User: The target is a GST C-terminal domain-containing protein from Cyanophyceae, possibly just one domain of it. Where does this nanobody sit on it?

Target: MRNTHGCEPSNWQIIDSYLYAPAILTIVIQRFIVPSQGGKTDEDKVKNAVAPAKTAVEAIEALAVASPYLLGSQVTLADFFLIPIFIYLLQAPEFEEIVAQTPKLRAWWDKANQLASVKKVCA

Starting nanobody: EVQLVESGGGQVETGGSLRLSCQASGSTFSILFMAWFRQRPGKEREFVATILMHIDYTTYGSSVKGRFTISRDNAKSTVYLQMNSLKPEDTAVYYCYAKYKGGKSWGQGTQVTVSS

In silico complex, binder last:
Amino acid sequence: MRNTHGCEPSNWQIIDSYLYAPAILTIVIQRFIVPSQGGKTDEDKVKNAVAPAKTAVEAIEALAVASPYLLGSQVTLADFFLIPIFIYLLQAPEFEEIVAQTPKLRAWWDKANQLASVKKVCA
Amino acid sequence: EVQLVESGGGQVETGGSLRLSCQASGSTFSILFMAWFRQRPGKEREFVATILMHIDYTTYGSSVKGRFTISRDNAKSTVYLQMNSLKPEDTAVYYCYAKYKGGKSWGQGTQVTVSS
């Protein structure tokens, strides 16, 4: 009997393990947070983050269904992790290159950003 | 359009604490991040703290790290700055800042005065 207590990768784990760092901690931070603090964007860090971000979104694309949520007809943790990353990443010029080969994610985002634009929960 | 109103400034002794609030109104869901800046007498406006509104990420200026904490209450569209272990050099006008899709906004500022 195999013991796999929560160890199998899921779509949100791909987002958290591989996409978050190049997308948020590098591209978004360097493009928007560093300049807002009076600093200068480190163009080499941003350039070097594009390939791993692109690889990560293409892995997510392979698993995506987009009907209308990322993995099917119901929202999952994967939607909750990916929506905020897209909210920030689309503000950066690198976004179009990163999602160039991900048509299912583009279709997903056309619906998902409507959900993000509407306050969806009392918190 | 996003409007920002700061409150909570005042006078306090060295070593004391204050909590600033910044309430946002208007298209508040469109806000990407909020921040505090300050302008000390005779100095340029400087960065204090930043918080992302949709992801758990904060960062601080080196002179305040460990003493100040930025936080948010998204249900109230409000960001806070908890200022502990205050020093006379923290005396400044503190400004709230919001960056959102299509623009940015500044508050009018709130005075903090730390007496020795």

Reply: It sits on a largely helical, hydrophobic surface. All structures and effects here are computed predictions, and none has been confirmed by experiment. Numbering runs sequentially along each chain and follows no antibody scheme.

In the binder's CDR2, I55 nestles among target Y20, I24, P84, I85 and Y88. Binder L32, L52, M53 and H54 also meet target Y88, while binder F33, T50 and L52 gather around target I33. Binder Y57 lies against target L25 and I29, and the binder's framework F47 against target Q37.

User: What does G102Y do in CDR3?

Reply: G102Y greatly reduces predicted binding. The glycine has no steady target contact, and with tyrosine the nanobody cannot be placed reliably. The loop may need glycine's small size or backbone freedom, though the contacts do not show this. The starting design remains the running best.

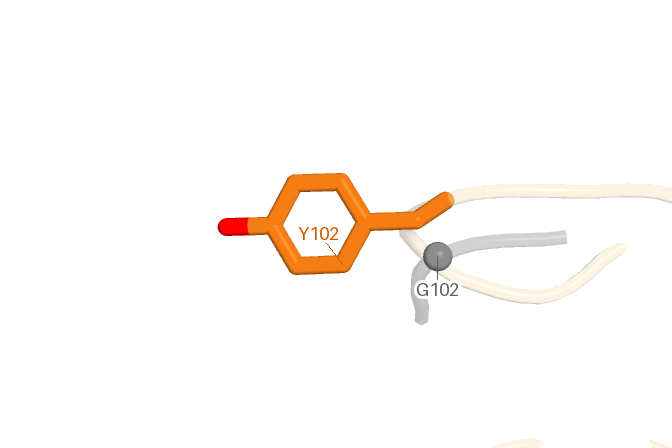
G102Y is shown with the old side chain gray and the new one orange, while target residues, blue in close-ups, are too distant to appear. In every panel, a dashed line is a polar contact in that particular model; some don't hold up in repeat predictions, and the text doesn't count them.

User: What about L52E in CDR2?

Reply: L52E is predicted to diminish binding sharply. Leucine bridges target I33 and Y88, whereas the glutamate variant has no dependable pose. Burying a charge between those hydrophobic side chains is probably costly.

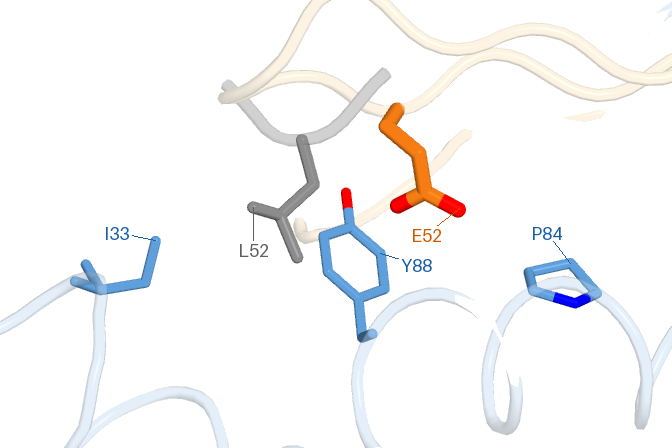
L52E is shown with target I33, P84 and Y88.

User: And F29Y in CDR1?

Reply: With F29Y, predicted binding is improved. Phenylalanine makes no consistent contact, but tyrosine rests against target S117. The added hydroxyl lengthens the side chain and gives it a polar tip, which may suit a serine neighbour. This variant becomes the running best, and F29Y is carried forward.

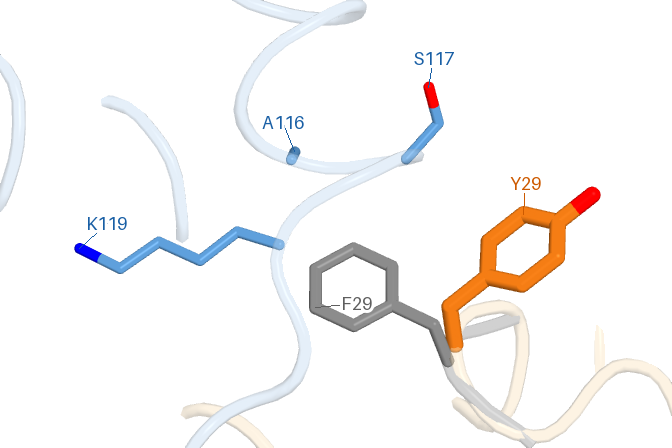
F29Y is shown with target A116, S117 and K119.

User: How does K101G in CDR3 fare?

Reply: Predicted binding falls steeply with K101G. Lysine and glycine both just graze target Q91, so the contacts do not explain the loss. One possibility is that a third consecutive glycine leaves the loop too flexible.

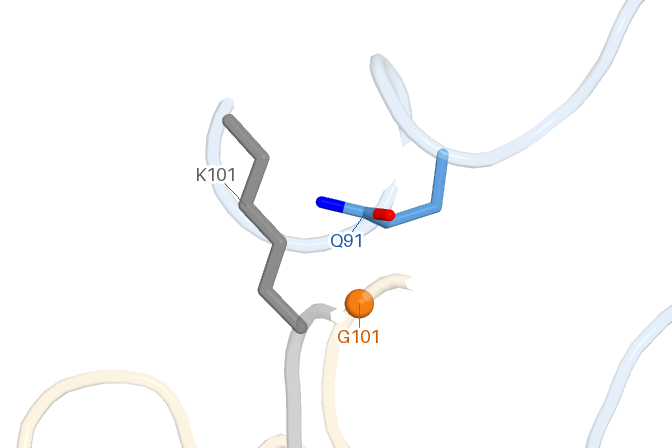
K101G is shown with target Q91.

User: What happens with T59V in CDR2?

Reply: T59V strongly reduces predicted binding. Threonine only brushes target I33 and Q37, yet with valine the nanobody's placement becomes uncertain. The two side chains are similar in size, so the hydroxyl that valine lacks may matter at this edge of the interface.

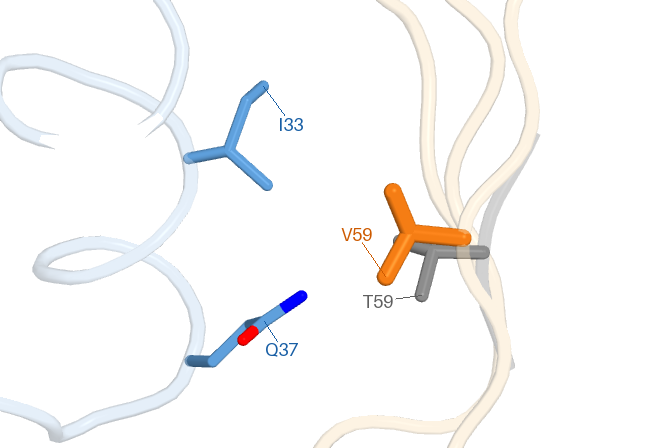
T59V is shown with target I33 and Q37.

User: What does H54I do in the same loop?

Reply: H54I is predicted to diminish binding greatly. Histidine lies against target I87 and Y88 and has a backbone hydrogen bond to the latter. The isoleucine variant yields no convincing complex. Extra hydrophobicity seems a poor substitute for the flat, polar ring.

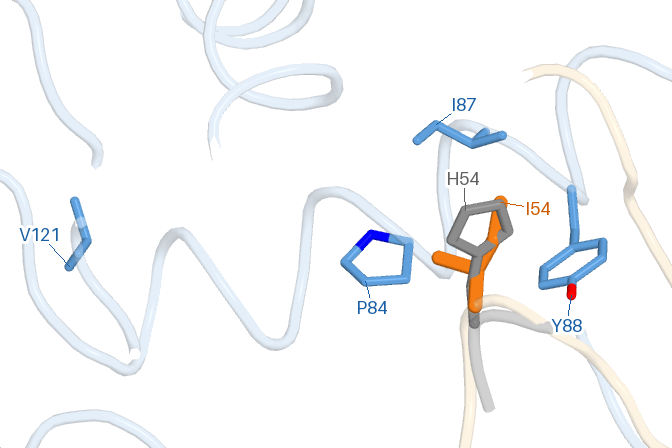
H54I is shown with target P84, I87, Y88 and V121.

User: How about Y29N?

Reply: Predicted binding is reduced with Y29N. Tyrosine's contact with target S117 gives way to packing against target K120 and a backbone hydrogen bond to it. These apparently do not make up for the lost ring, so a new hydrogen bond is not necessarily a net gain. The running best keeps Y29.

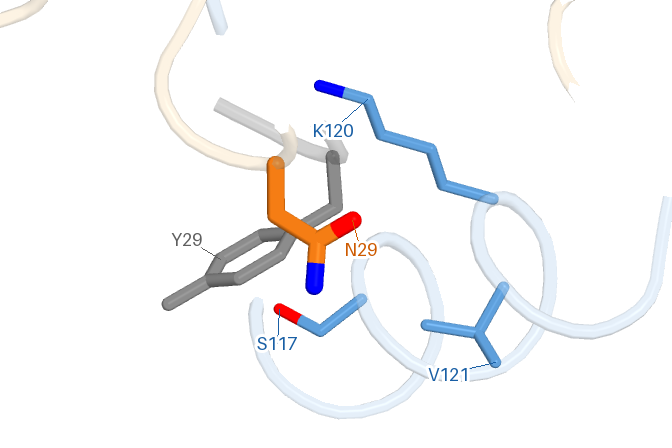
Y29N is shown with target S117, K120 and V121.

User: And H54G?

Reply: H54G sharply reduces predicted binding. The ring that meets target I87 and Y88 is gone, and no reliable pose emerges. Glycine and isoleucine both retain a backbone capable of hydrogen bonding, which suggests that the histidine side chain itself matters, perhaps by holding that backbone in place.

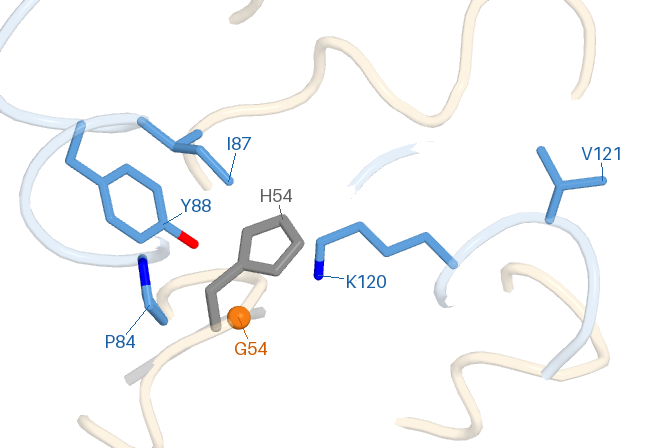
H54G is shown with target P84, I87, Y88, K120 and V121.

User: What comes of Y29Q?

Reply: Y29Q brings a large reduction in predicted binding. Where tyrosine reaches target S117, glutamine finds no steady partner, and the nanobody shifts on the target. Together with the asparagine variant, this suggests that polarity alone is insufficient and that the rigid ring helps position the polar group.

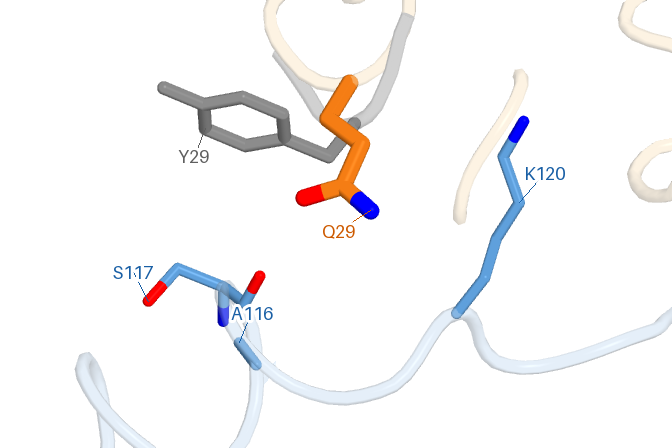
Y29Q is shown with target A116, S117 and K120.

User: What is the effect of L52I?

Reply: Predicted binding is greatly reduced by L52I. Leucine fits against target I33 and Y88, but its isomer leaves the pose unresolved. Isoleucine is similarly hydrophobic and branches closer to the backbone, so this position appears to select for shape as well as chemistry.

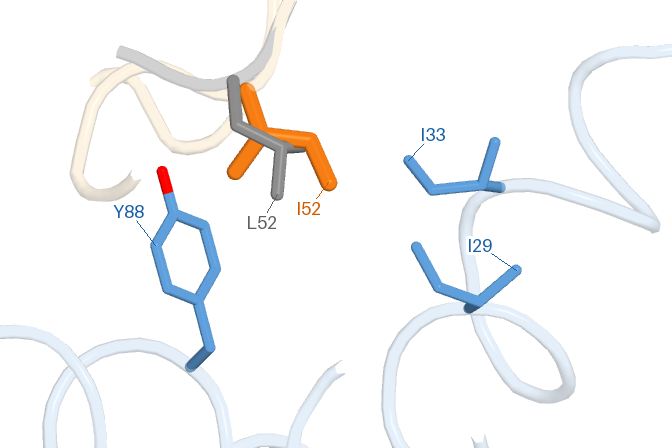
L52I is shown with target I29, I33 and Y88, with the variant overlaid on the earlier design's pose.

User: How does F33L in CDR1 do?

Reply: F33L is predicted to diminish binding substantially. Phenylalanine spans target F32, I33 and S36, while leucine scarcely reaches target I33. Binder T50 also loses its packing against that isoleucine. The broad ring probably both covers this helix and helps seat neighbouring binder residues.

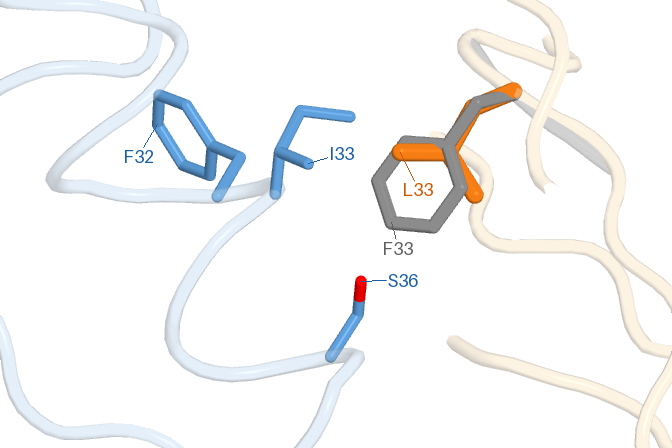
F33L is shown with target F32, I33 and S36.

User: What about T50L in CDR2?

Reply: With T50L, predicted binding drops sharply. Threonine sits against target I33, and the leucine variant cannot be positioned with confidence. A hydrophobic partner might seem to invite leucine, but binder F33 and L52 share that partner, and there may be no room for more bulk.

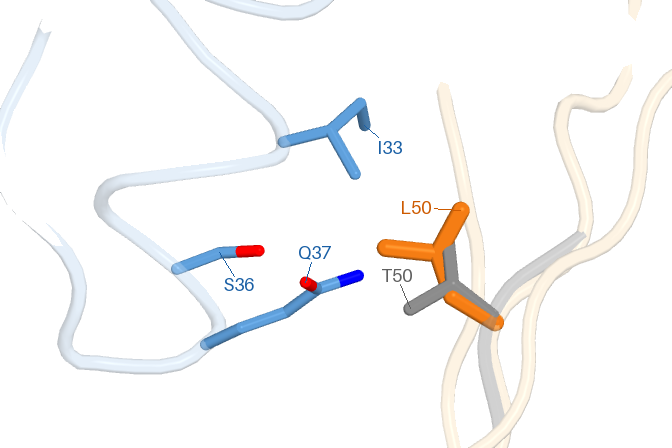
T50L is shown with target I33, S36 and Q37, with the variant overlaid on the earlier design's pose.

User: And L52G?

Reply: L52G greatly diminishes predicted binding. Glycine has no side chain to bridge target I33 and Y88, and the complex has no well-defined arrangement. As with glutamate and isoleucine, the likely cost is losing leucine's particular hydrophobic fit.

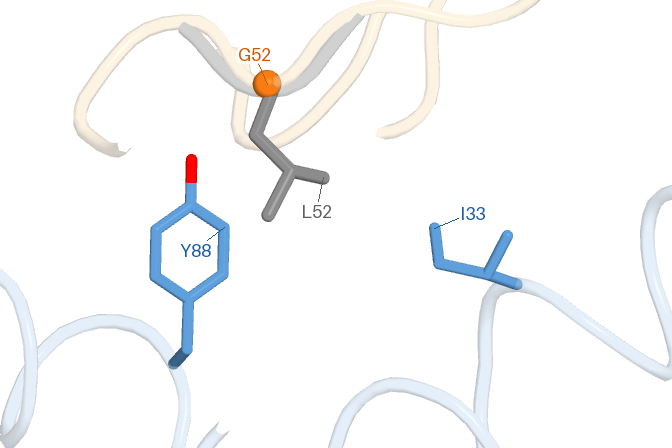
L52G is shown with target I33 and Y88, with the variant overlaid on the earlier design's pose.

User: What does K101L do?

Reply: Predicted binding is heavily reduced with K101L. Lysine has only a glancing contact with target Q91, yet leucine leaves no trustworthy pose. Flexibility alone cannot account for both this and the glycine variant. Lysine's charge or its influence on the loop may matter, but the contacts leave the cause open.

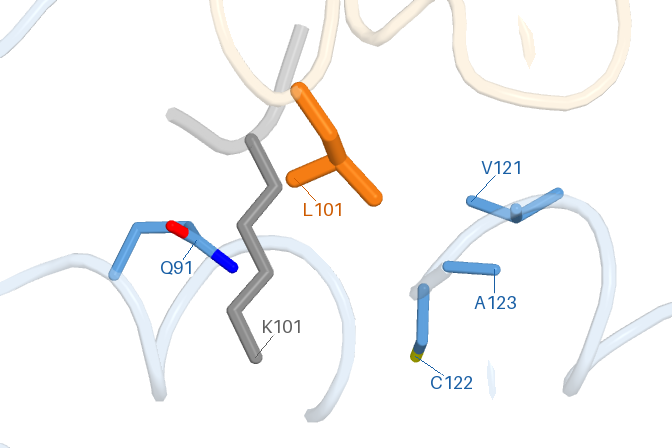
K101L is shown with target Q91, V121, C122 and A123.

User: How does L52E fare now that the binder carries Y29?

Reply: L52E again causes a large reduction in predicted binding. Replacing the leucine that meets target I33 and Y88 once more leaves the placement uncertain. The tyrosine in CDR1 does not appear to offset a mismatch at the centre of the interface.

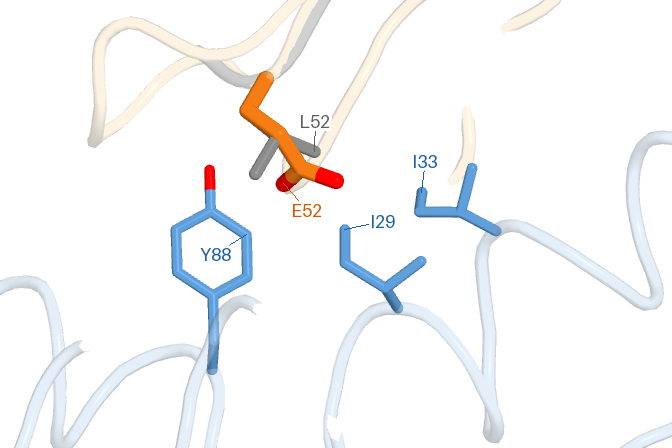
L52E is shown with target I29, I33 and Y88, with the variant overlaid on the earlier design's pose.

User: What happens with T59D?

Reply: T59D reduces predicted binding. Of threonine's light contacts with target I33 and Q37, aspartate keeps only the second, and binder T50 no longer rests on target I33. The loss is milder than with valine, consistent with a position that prefers a polar side chain and suits threonine best of the three.

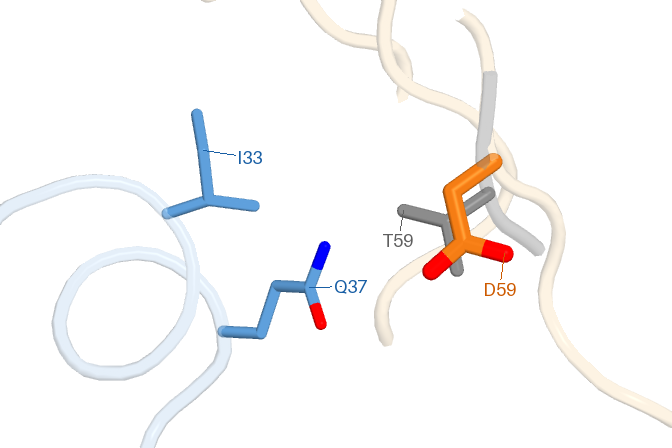
T59D is shown with target I33 and Q37.

User: How about Y57N in CDR2?

Reply: Predicted binding is essentially unchanged with Y57N. Tyrosine covers target L25 and I29, whereas asparagine, in a different pose, lies against target I87 and hydrogen bonds to the backbone of target S117. The similar outcome comes from another arrangement, so it does not show that asparagine can do tyrosine's job. The running best keeps Y57.

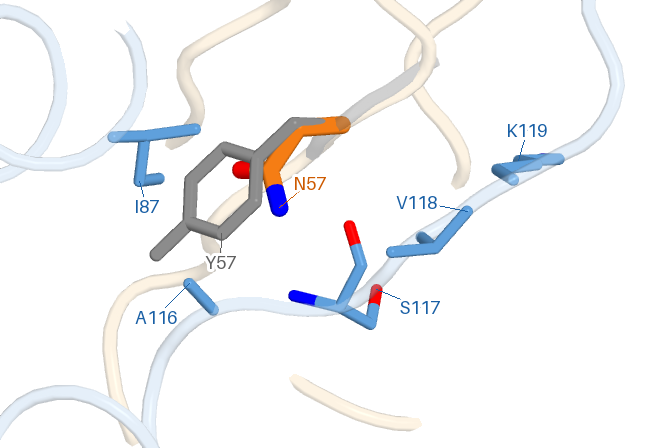
Y57N is shown with target I87, A116, S117, V118 and K119, with the old binder overlaid on the new pose.

User: What is the effect of M53R in CDR2?

Reply: M53R is predicted to boost binding. Both residues make a backbone hydrogen bond to target Y88, so their contacts do not explain the gain. If the side chain faces solvent, charged arginine may suit it better than methionine. This variant becomes the running best, carrying M53R along with F29Y.

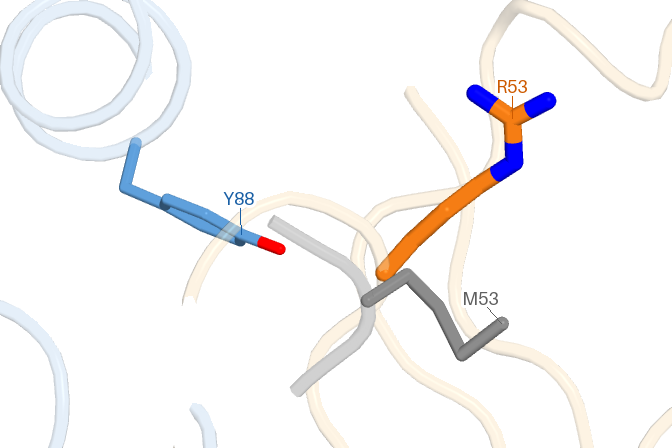
M53R is shown with target Y88.

User: And Y57M?

Reply: Y57M strongly reduces predicted binding. Tyrosine lies across target L25 and I29, but the methionine variant has no reliable placement. Neither methionine nor asparagine preserves a well-defined version of the original pose, suggesting that the aromatic side chain helps anchor it.

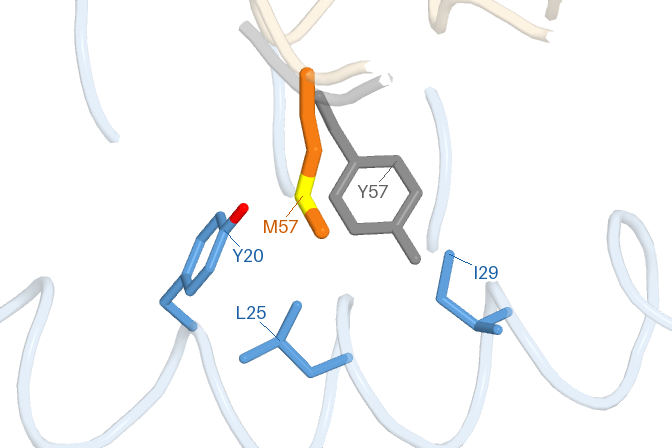
Y57M is shown with target Y20, L25 and I29, with the variant overlaid on the earlier design's pose.

User: Which design is best overall?

Reply: It is the nanobody with F29Y and M53R, whose predicted binding is greatly improved over the start.

Final nanobody: EVQLVESGGGQVETGGSLRLSCQASGSTYSILFMAWFRQRPGKEREFVATILRHIDYTTYGSSVKGRFTISRDNAKSTVYLQMNSLKPEDTAVYYCYAKYKGGKSWGQGTQVTVSS

Its interface is modelled with confidence, retains the starting contacts and adds binder framework F37 against target Q37. The contact between binder Y29 and target S117 is not among its steady ones, so that contact may not be the whole reason tyrosine helps.

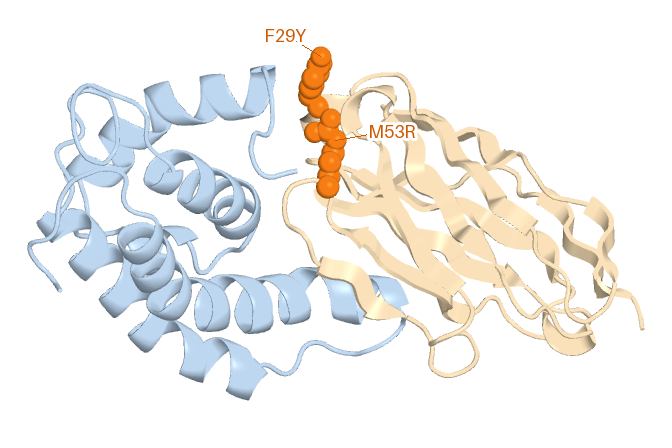
The whole final complex is shown with the target pale blue, the binder pale orange and the side chains that differ from the start as orange spheres.

User: What does this target want from a binder?

Reply: The predictions favor closely fitted CDR1 and CDR2 side chains around target I33 and Y88. On the binder, that means leucine at 52 to bridge them, a broad phenylalanine ring at 33, a compact threonine at 50 and histidine at 54. Binder Y57 supports this pose against target L25 and I29. Binder L32 and I55 supply further hydrophobic packing, though no variant tests them, and binder positions 32, 53 and 54 make backbone hydrogen bonds to target Y88.

Around that core, the predictions favor a binder with tyrosine at 29, arginine at 53, threonine at 59, lysine at 101 and glycine at 102. They argue against negative charge, altered branching or a missing side chain at 52, extra bulk at 50, and removing the rings at 29, 33 or 54. They also favor caution at binder positions 59, 101 and 102, where edits can sharply reduce predicted binding despite little or no contact with the target.